Mutational analysis of a nanobody designed against a putative transcriptional regulator

The target is a putative transcriptional regulator from Desulfitobacteriaceae.

Target sequence: MEYISLVMHMNRVREAREEKGLTQKELSKLANVRQAQISLIENGLKPNISVPVAQRLAKALDKTMDYLFPY

Starting nanobody, numbered sequentially: QVQLVESGGGSVQAGGSLRLSCAASGSIYSLDYVGWFRQAPGKEREGVAALEISSGDGYYANSVKGRFTVSLDNAKNTVYLQMNSLKPEDTALYYCAALKDDDDDSPDSDDLAYWGQGTQVTVSA

All structures and binding outcomes are predictions drawn from modeled interfaces, not measurements.

The first variant, Asp104Tyr with Pro107Thr in the binder's CDR3, is predicted to bind far better than the starting design, which has no reliably modeled binding mode. Tyr104 lies against target Asn32 and Arg56, while Thr107 makes no lasting contact. The aromatic surface or a more flexible loop may be responsible. This variant becomes the baseline.

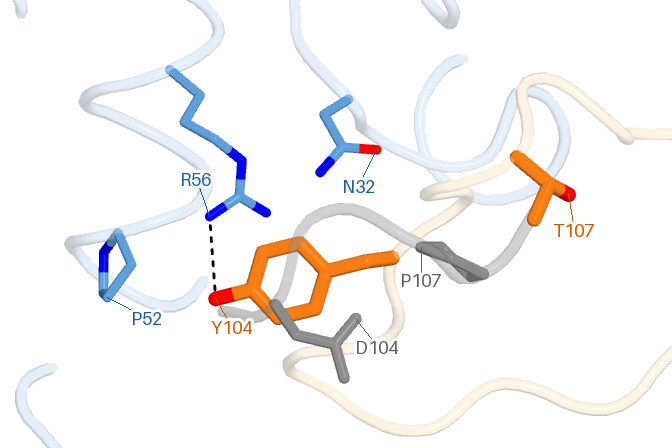
Asp104Tyr and Pro107Thr near target Asn32, Pro52 and Arg56, with the old binder overlaid on the new pose (old side chains gray, new orange, target blue). These views use one predicted model apiece and draw its polar contacts as dashes; the text follows the consensus of the predictions, so the two can differ.

Combining Asp102Ile, Asp103Asn, Asp105Gly and Tyr114Trp in CDR3 is predicted to be strongly deleterious. In the baseline, Asp103 forms a salt bridge with target Arg34, and Tyr114 rests on target Arg34 and Ala36. The variant cannot be placed reliably, perhaps because it sheds negative charge near that arginine.

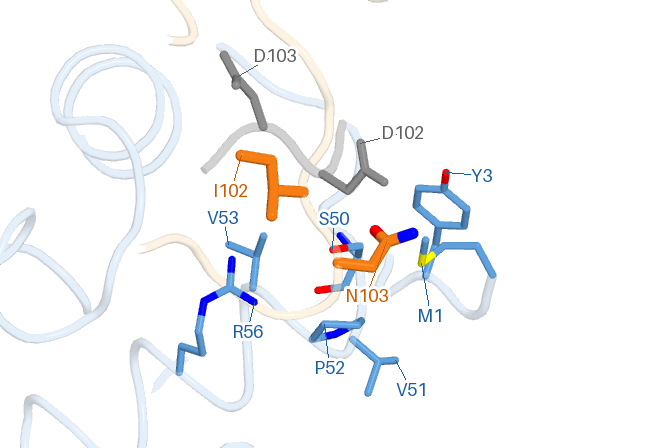
Asp103Asn and Asp102Ile, overlaid on the earlier pose, near target Met1, Tyr3 and Arg56.

With Leu31Phe in CDR1 and Tyr104Ser and Ala113Asp in CDR3, the design ranks higher and becomes the baseline. The binder shifts, Asp113 replaces Asp103 as the salt-bridge partner of target Arg34, and the CDR3 backbone gains hydrogen bonds to target Arg34 and Gln37. These gains may outweigh the lost Tyr104 packing. Phe31 makes no stable contact.

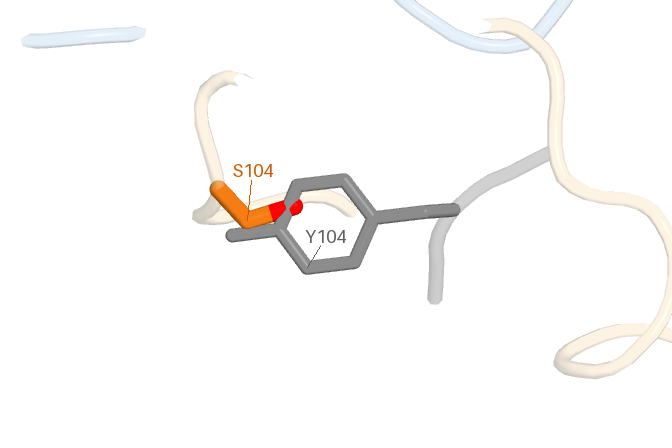
Tyr104Ser, with the old binder overlaid on the new pose and no target residue close enough to draw.

The CDR3 variant Lys100Thr, Asp101Asn and Asp103Met is a far poorer predicted binder. As the pose moves, positions 100 and 101 lose their backbone hydrogen bonds, and the Asp101 salt bridge to target Lys46 becomes a hydrogen bond. The original side chains may help position the loop.

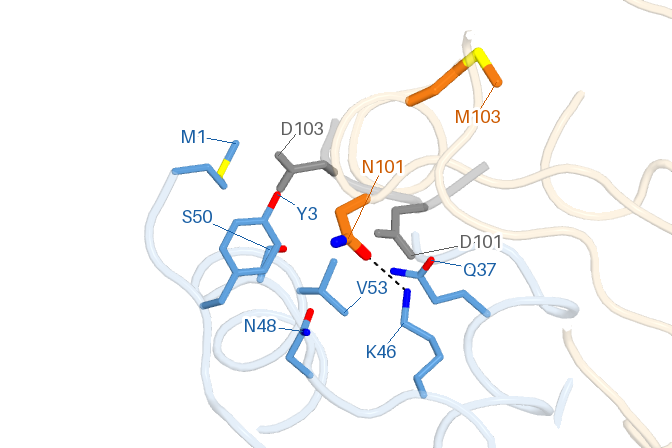
Asp101Asn and Asp103Met near target Met1, Tyr3 and Lys46.

Tyr33Val in CDR1, Glu52Tyr in CDR2, and Ser106Thr and Asp108Thr in CDR3 are together predicted to be beneficial. Val33 gives up packing against target Lys46 and Pro47, but Tyr52 covers target Leu45 and Pro47 and hydrogen-bonds to that leucine's backbone. A ring plausibly suits this nonpolar loop patch better than a carboxylate. Thr106 meets target Arg34, and all four mutations enter the baseline.

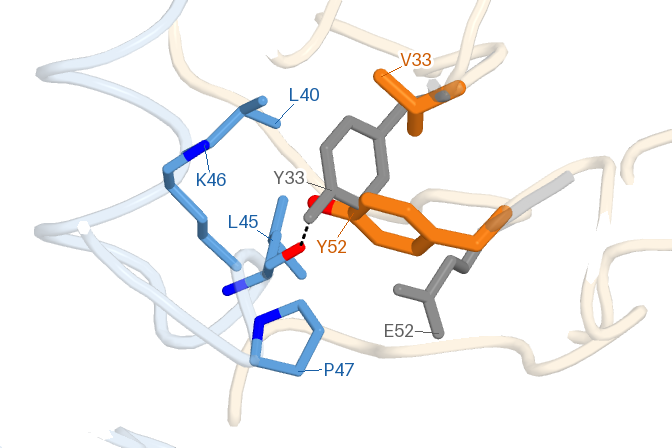
Glu52Tyr and Tyr33Val near target Leu40, Leu45, Lys46 and Pro47.

Introducing Phe31Val, Thr107Pro and Asp113Ala gives a design that ranks far lower. Pro107 settles against target Asn32, but Ala113 cannot keep the salt bridge to target Arg34, and the shifted binder loses framework contacts with target Gln24 and Leu40. The missing charge may contribute.

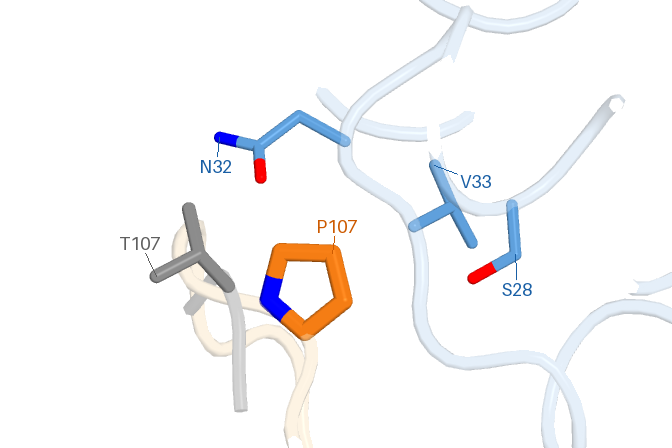
Thr107Pro near target Ser28, Asn32 and Val33.

The CDR3 variant Asp101Gln, Ser104Gly and Asp105Thr is predicted to bind better and becomes the baseline. Position 101 trades its salt bridge with target Lys46 for a hydrogen bond to target Tyr3 and a backbone hydrogen bond to target Arg34. The Gly104 backbone bonds to target Arg56, possibly helped by glycine's flexibility, while Thr105 only grazes that residue.

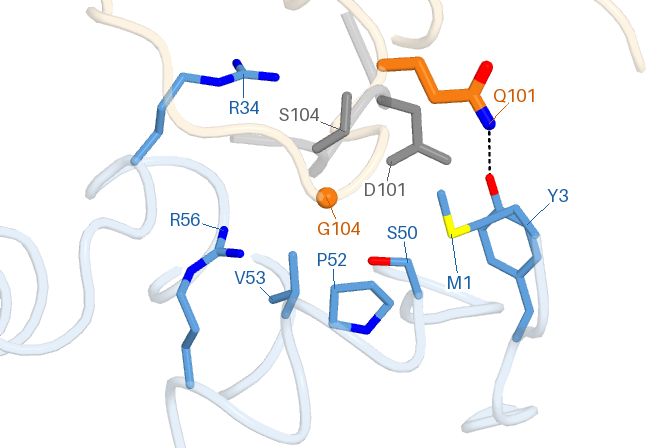
Asp101Gln and Ser104Gly near target Tyr3, Arg34 and Arg56.

Asp32Gln, Ala50Trp, Gln101Trp and Asp113Lys, spanning all three CDRs, are predicted to be strongly deleterious as a set. No dependable pose emerges. Lysine puts a positive charge where Asp113 pairs with target Arg34, so repulsion is plausible, as is crowding by the tryptophans.

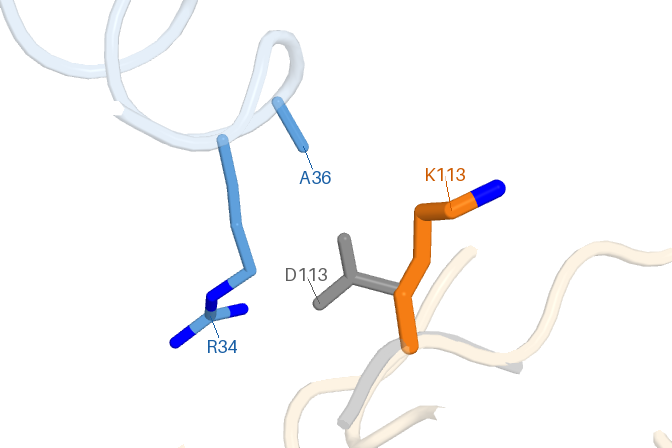
Asp113Lys, overlaid on the earlier pose, near target Arg34 and Ala36.

A variant carrying Ala50Leu, Thr106Val, Thr108Val and Asp113Glu ranks far lower. Glu113 keeps the salt bridge, Leu50 reaches target Leu40, and Val106 meets target Asn32 and Arg56. However, Tyr52 loses its packing and hydrogen bond with target Leu45, which may cost more than the new contacts return.

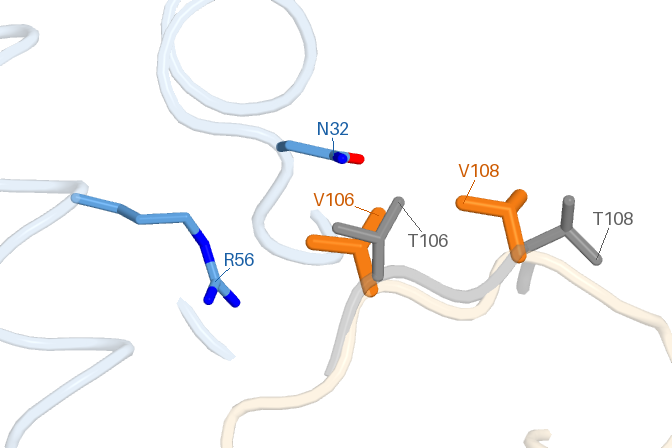
Thr106Val and Thr108Val near target Asn32 and Arg56.

Pairing Leu99Glu with Gln101Arg in CDR3 yields a much poorer predicted binder. Glu99 adds a salt bridge to target Arg34 and a hydrogen bond to target Gln37, but Arg101 loses the glutamine's bonds to target Tyr3 and Arg34. That loss, or the cost of burying a carboxylate, may dominate.

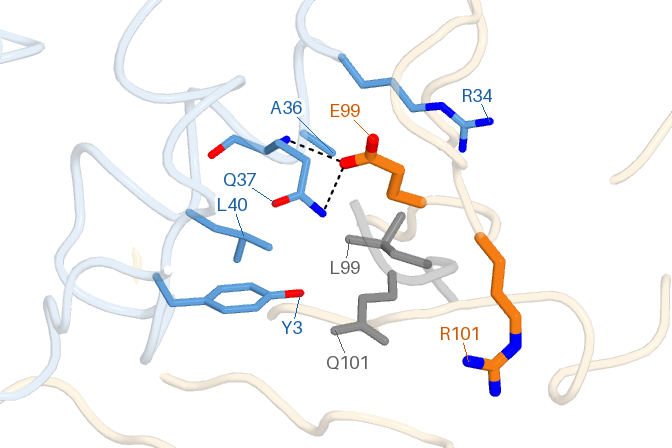
Leu99Glu and Gln101Arg near target Tyr3, Arg34, Ala36 and Gln37.

With Leu99Gln and Gly104Arg, the nanobody is predicted to bind far worse. Leu99 packing against target Ala36 and the Gly104 bond to target Arg56 both disappear as the pose shifts. Neither replacement engages the target, and an arginine may be poorly tolerated beside target Arg56.

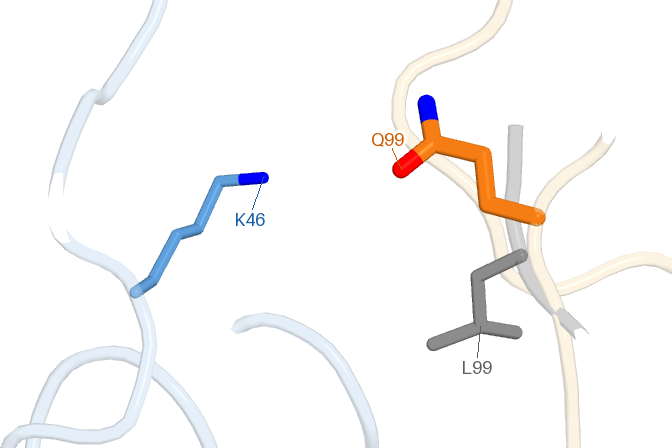
Leu99Gln near target Lys46, with the old binder overlaid on the new pose.

The combination of Tyr59Ile, Asp103Leu and Leu112Gln ranks lower. In CDR2, Ile59 preserves packing against target Leu45 and Pro47. In CDR3, Gln112 leaves target Arg34 and Gln101 loses its hydrogen bonds, suggesting that the cost arises at least partly in this loop.

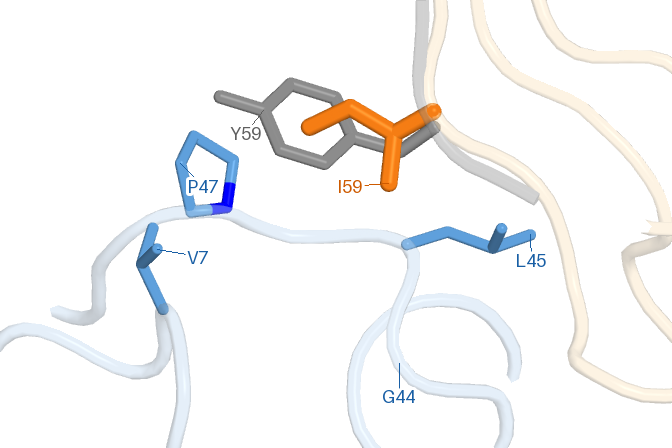
Tyr59Ile near target Val7, Gly44, Leu45 and Pro47.

Thr106Ile with Leu112Ser is predicted to be strongly deleterious. Ile106 sits against target Asn32, and Ser112 exchanges the leucine's packing against target Arg34 for a hydrogen bond. Gln101 again loses its bonds, so Leu112 may help hold the loop in place.

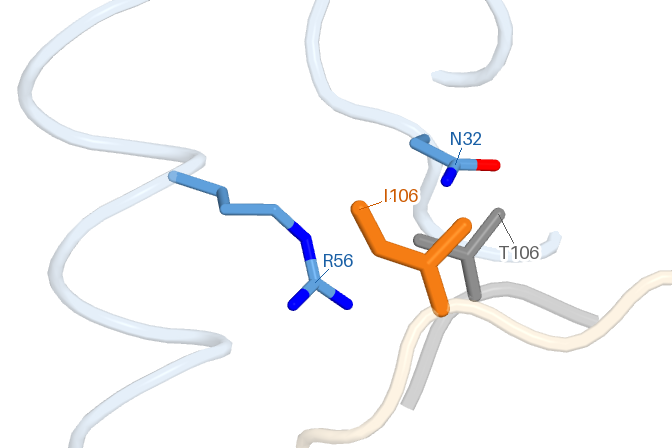
Thr106Ile near target Asn32 and Arg56.

Tyr52Val, Gly104Met and Asp113Tyr together make a far poorer predicted binder. In a shifted pose, Val52 keeps contact with target Pro47 but not Leu45, Met104 lacks the bond to target Arg56, and Tyr113 touches target Arg34 without pairing charges. Any of these losses could contribute.

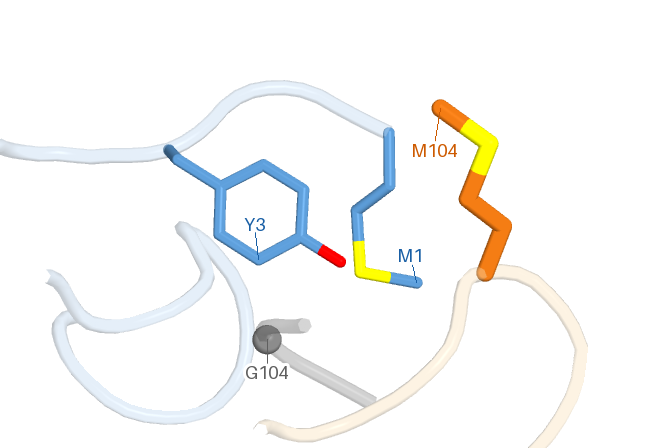
Gly104Met near target Met1 and Tyr3, with the old binder overlaid on the new pose.

The variant with Val33Ile, Asp102Tyr, Asp103Gln and Asp113Trp is predicted to bind worse. Trp113 spreads over target Arg34, Ala36, Gln37 and Leu40, and Ile33 meets target Lys46 and Pro47. The repositioned binder nevertheless loses the Asp113 salt bridge and that between framework Glu44 and target Arg17, for which added packing apparently does not compensate.

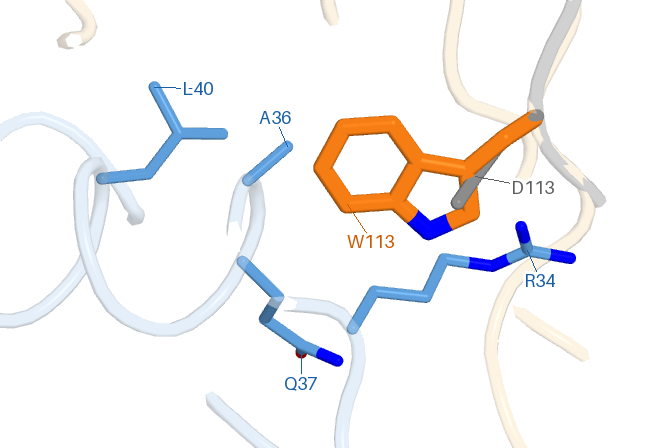
Asp113Trp near target Arg34, Ala36, Gln37 and Leu40, with the old binder overlaid on the new pose.

With Tyr52Arg, Tyr59Phe and Thr106Tyr, the design ranks lower. Phe59 retains the tyrosine's contacts, and Tyr106 lies against target Asn32. Arg52 loses hold of target Leu45, however, and the Glu44 salt bridge and the Gln101 bond to target Tyr3 disappear, which may explain the decline.

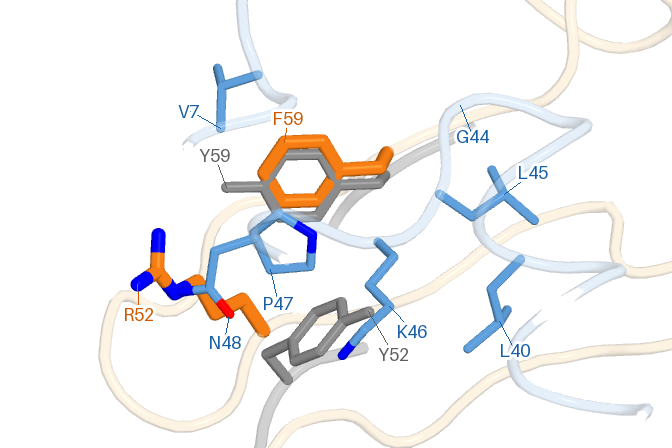
Tyr59Phe and Tyr52Arg near target Leu45, Lys46 and Pro47.

Gln101Asp, Thr106Ser and Asp113Ala are jointly predicted to be strongly deleterious. Asp101 recovers its salt bridge with target Lys46 but forfeits the bonds to target Tyr3 and Arg34, and Ala113 only brushes that arginine. Pairing with the lysine appears to be a poor substitute.

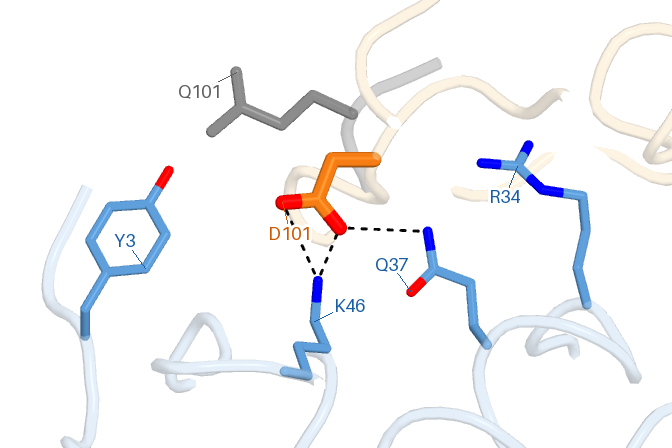
Gln101Asp near target Tyr3, Arg34, Gln37 and Lys46.

A nanobody bearing Tyr59Lys, Leu112Phe and Asp113Tyr is a poorer predicted binder. The pose changes, Lys59 only skims target Gly44 and Leu45, and Phe112 disengages. Tyr113 hydrogen-bonds to the backbone of target Gln37, which seemingly does not offset the lost packing and salt bridges.

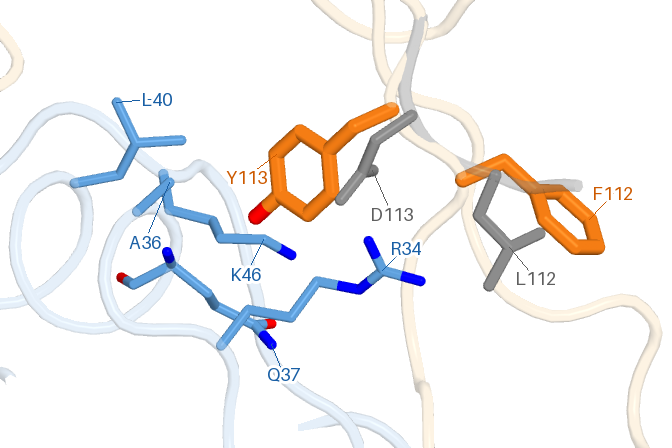
Asp113Tyr and Leu112Phe near target Arg34 and Gln37, with the old binder overlaid on the new pose.

The variant Val33Leu, Thr108Arg and Leu112Met ranks far lower. Leu33 and Arg108 find no stable partner, and position 112 moves from target Arg34 to Ala36. The accompanying shift removes the Glu44 salt bridge and Tyr52 packing against target Leu45, a possible source of the penalty.

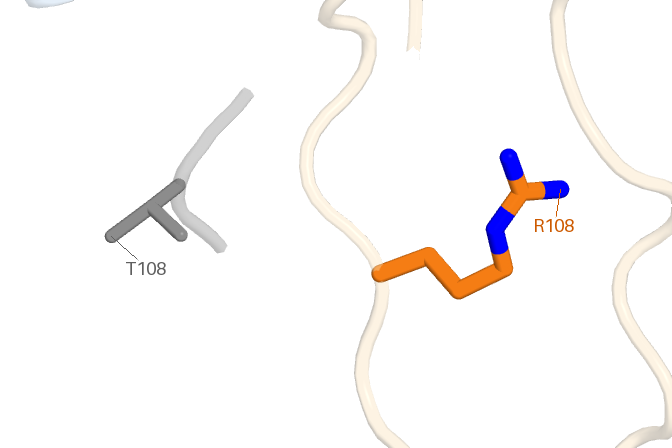
Thr108Arg, with the old binder overlaid on the new pose and no target residue close enough to draw.

The best design is therefore the baseline established by Asp101Gln, Ser104Gly and Asp105Thr, which is predicted to bind far better than the start. Overall it carries Leu31Phe, Tyr33Val, Glu52Tyr, Asp101Gln, Asp104Gly, Asp105Thr, Ser106Thr, Pro107Thr, Asp108Thr and Ala113Asp.

Final sequence: QVQLVESGGGSVQAGGSLRLSCAASGSIYSFDVVGWFRQAPGKEREGVAALYISSGDGYYANSVKGRFTVSLDNAKNTVYLQMNSLKPEDTALYYCAALKQDDGTTTTSDDLDYWGQGTQVTVSA

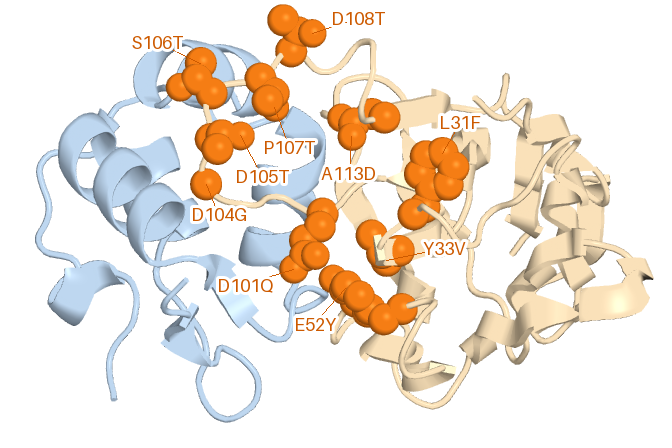
The final complex, with the target pale blue, the binder pale orange and side chains that differ from the start as orange spheres.

The predictions favor a binder whose CDR3 surrounds target Arg34, with aspartate at 113 for a salt bridge, leucine at 112 for packing, and backbone hydrogen bonds from 100 and 101. They also favor glutamine at 101 to reach target Tyr3, nonpolar leucine at 99 against target Ala36, and glycine at 104 beside target Arg56. In CDR2, tyrosines at 52 and 59 cover target Leu45 and Pro47. The framework completes the interface along the target's helices, pairing binder Phe37 with target Ser39 and Leu40, binder Gly47 with target Ser39, binder Glu44 with target Arg17, and binder Trp115 with target Ala36.

The predictions disfavor adding positive charge to CDR3, replacing Leu112 or Asp113, and gaining bulk at the expense of existing hydrogen bonds and salt bridges. Because every variant combines mutations, these preferences for individual positions remain inferences.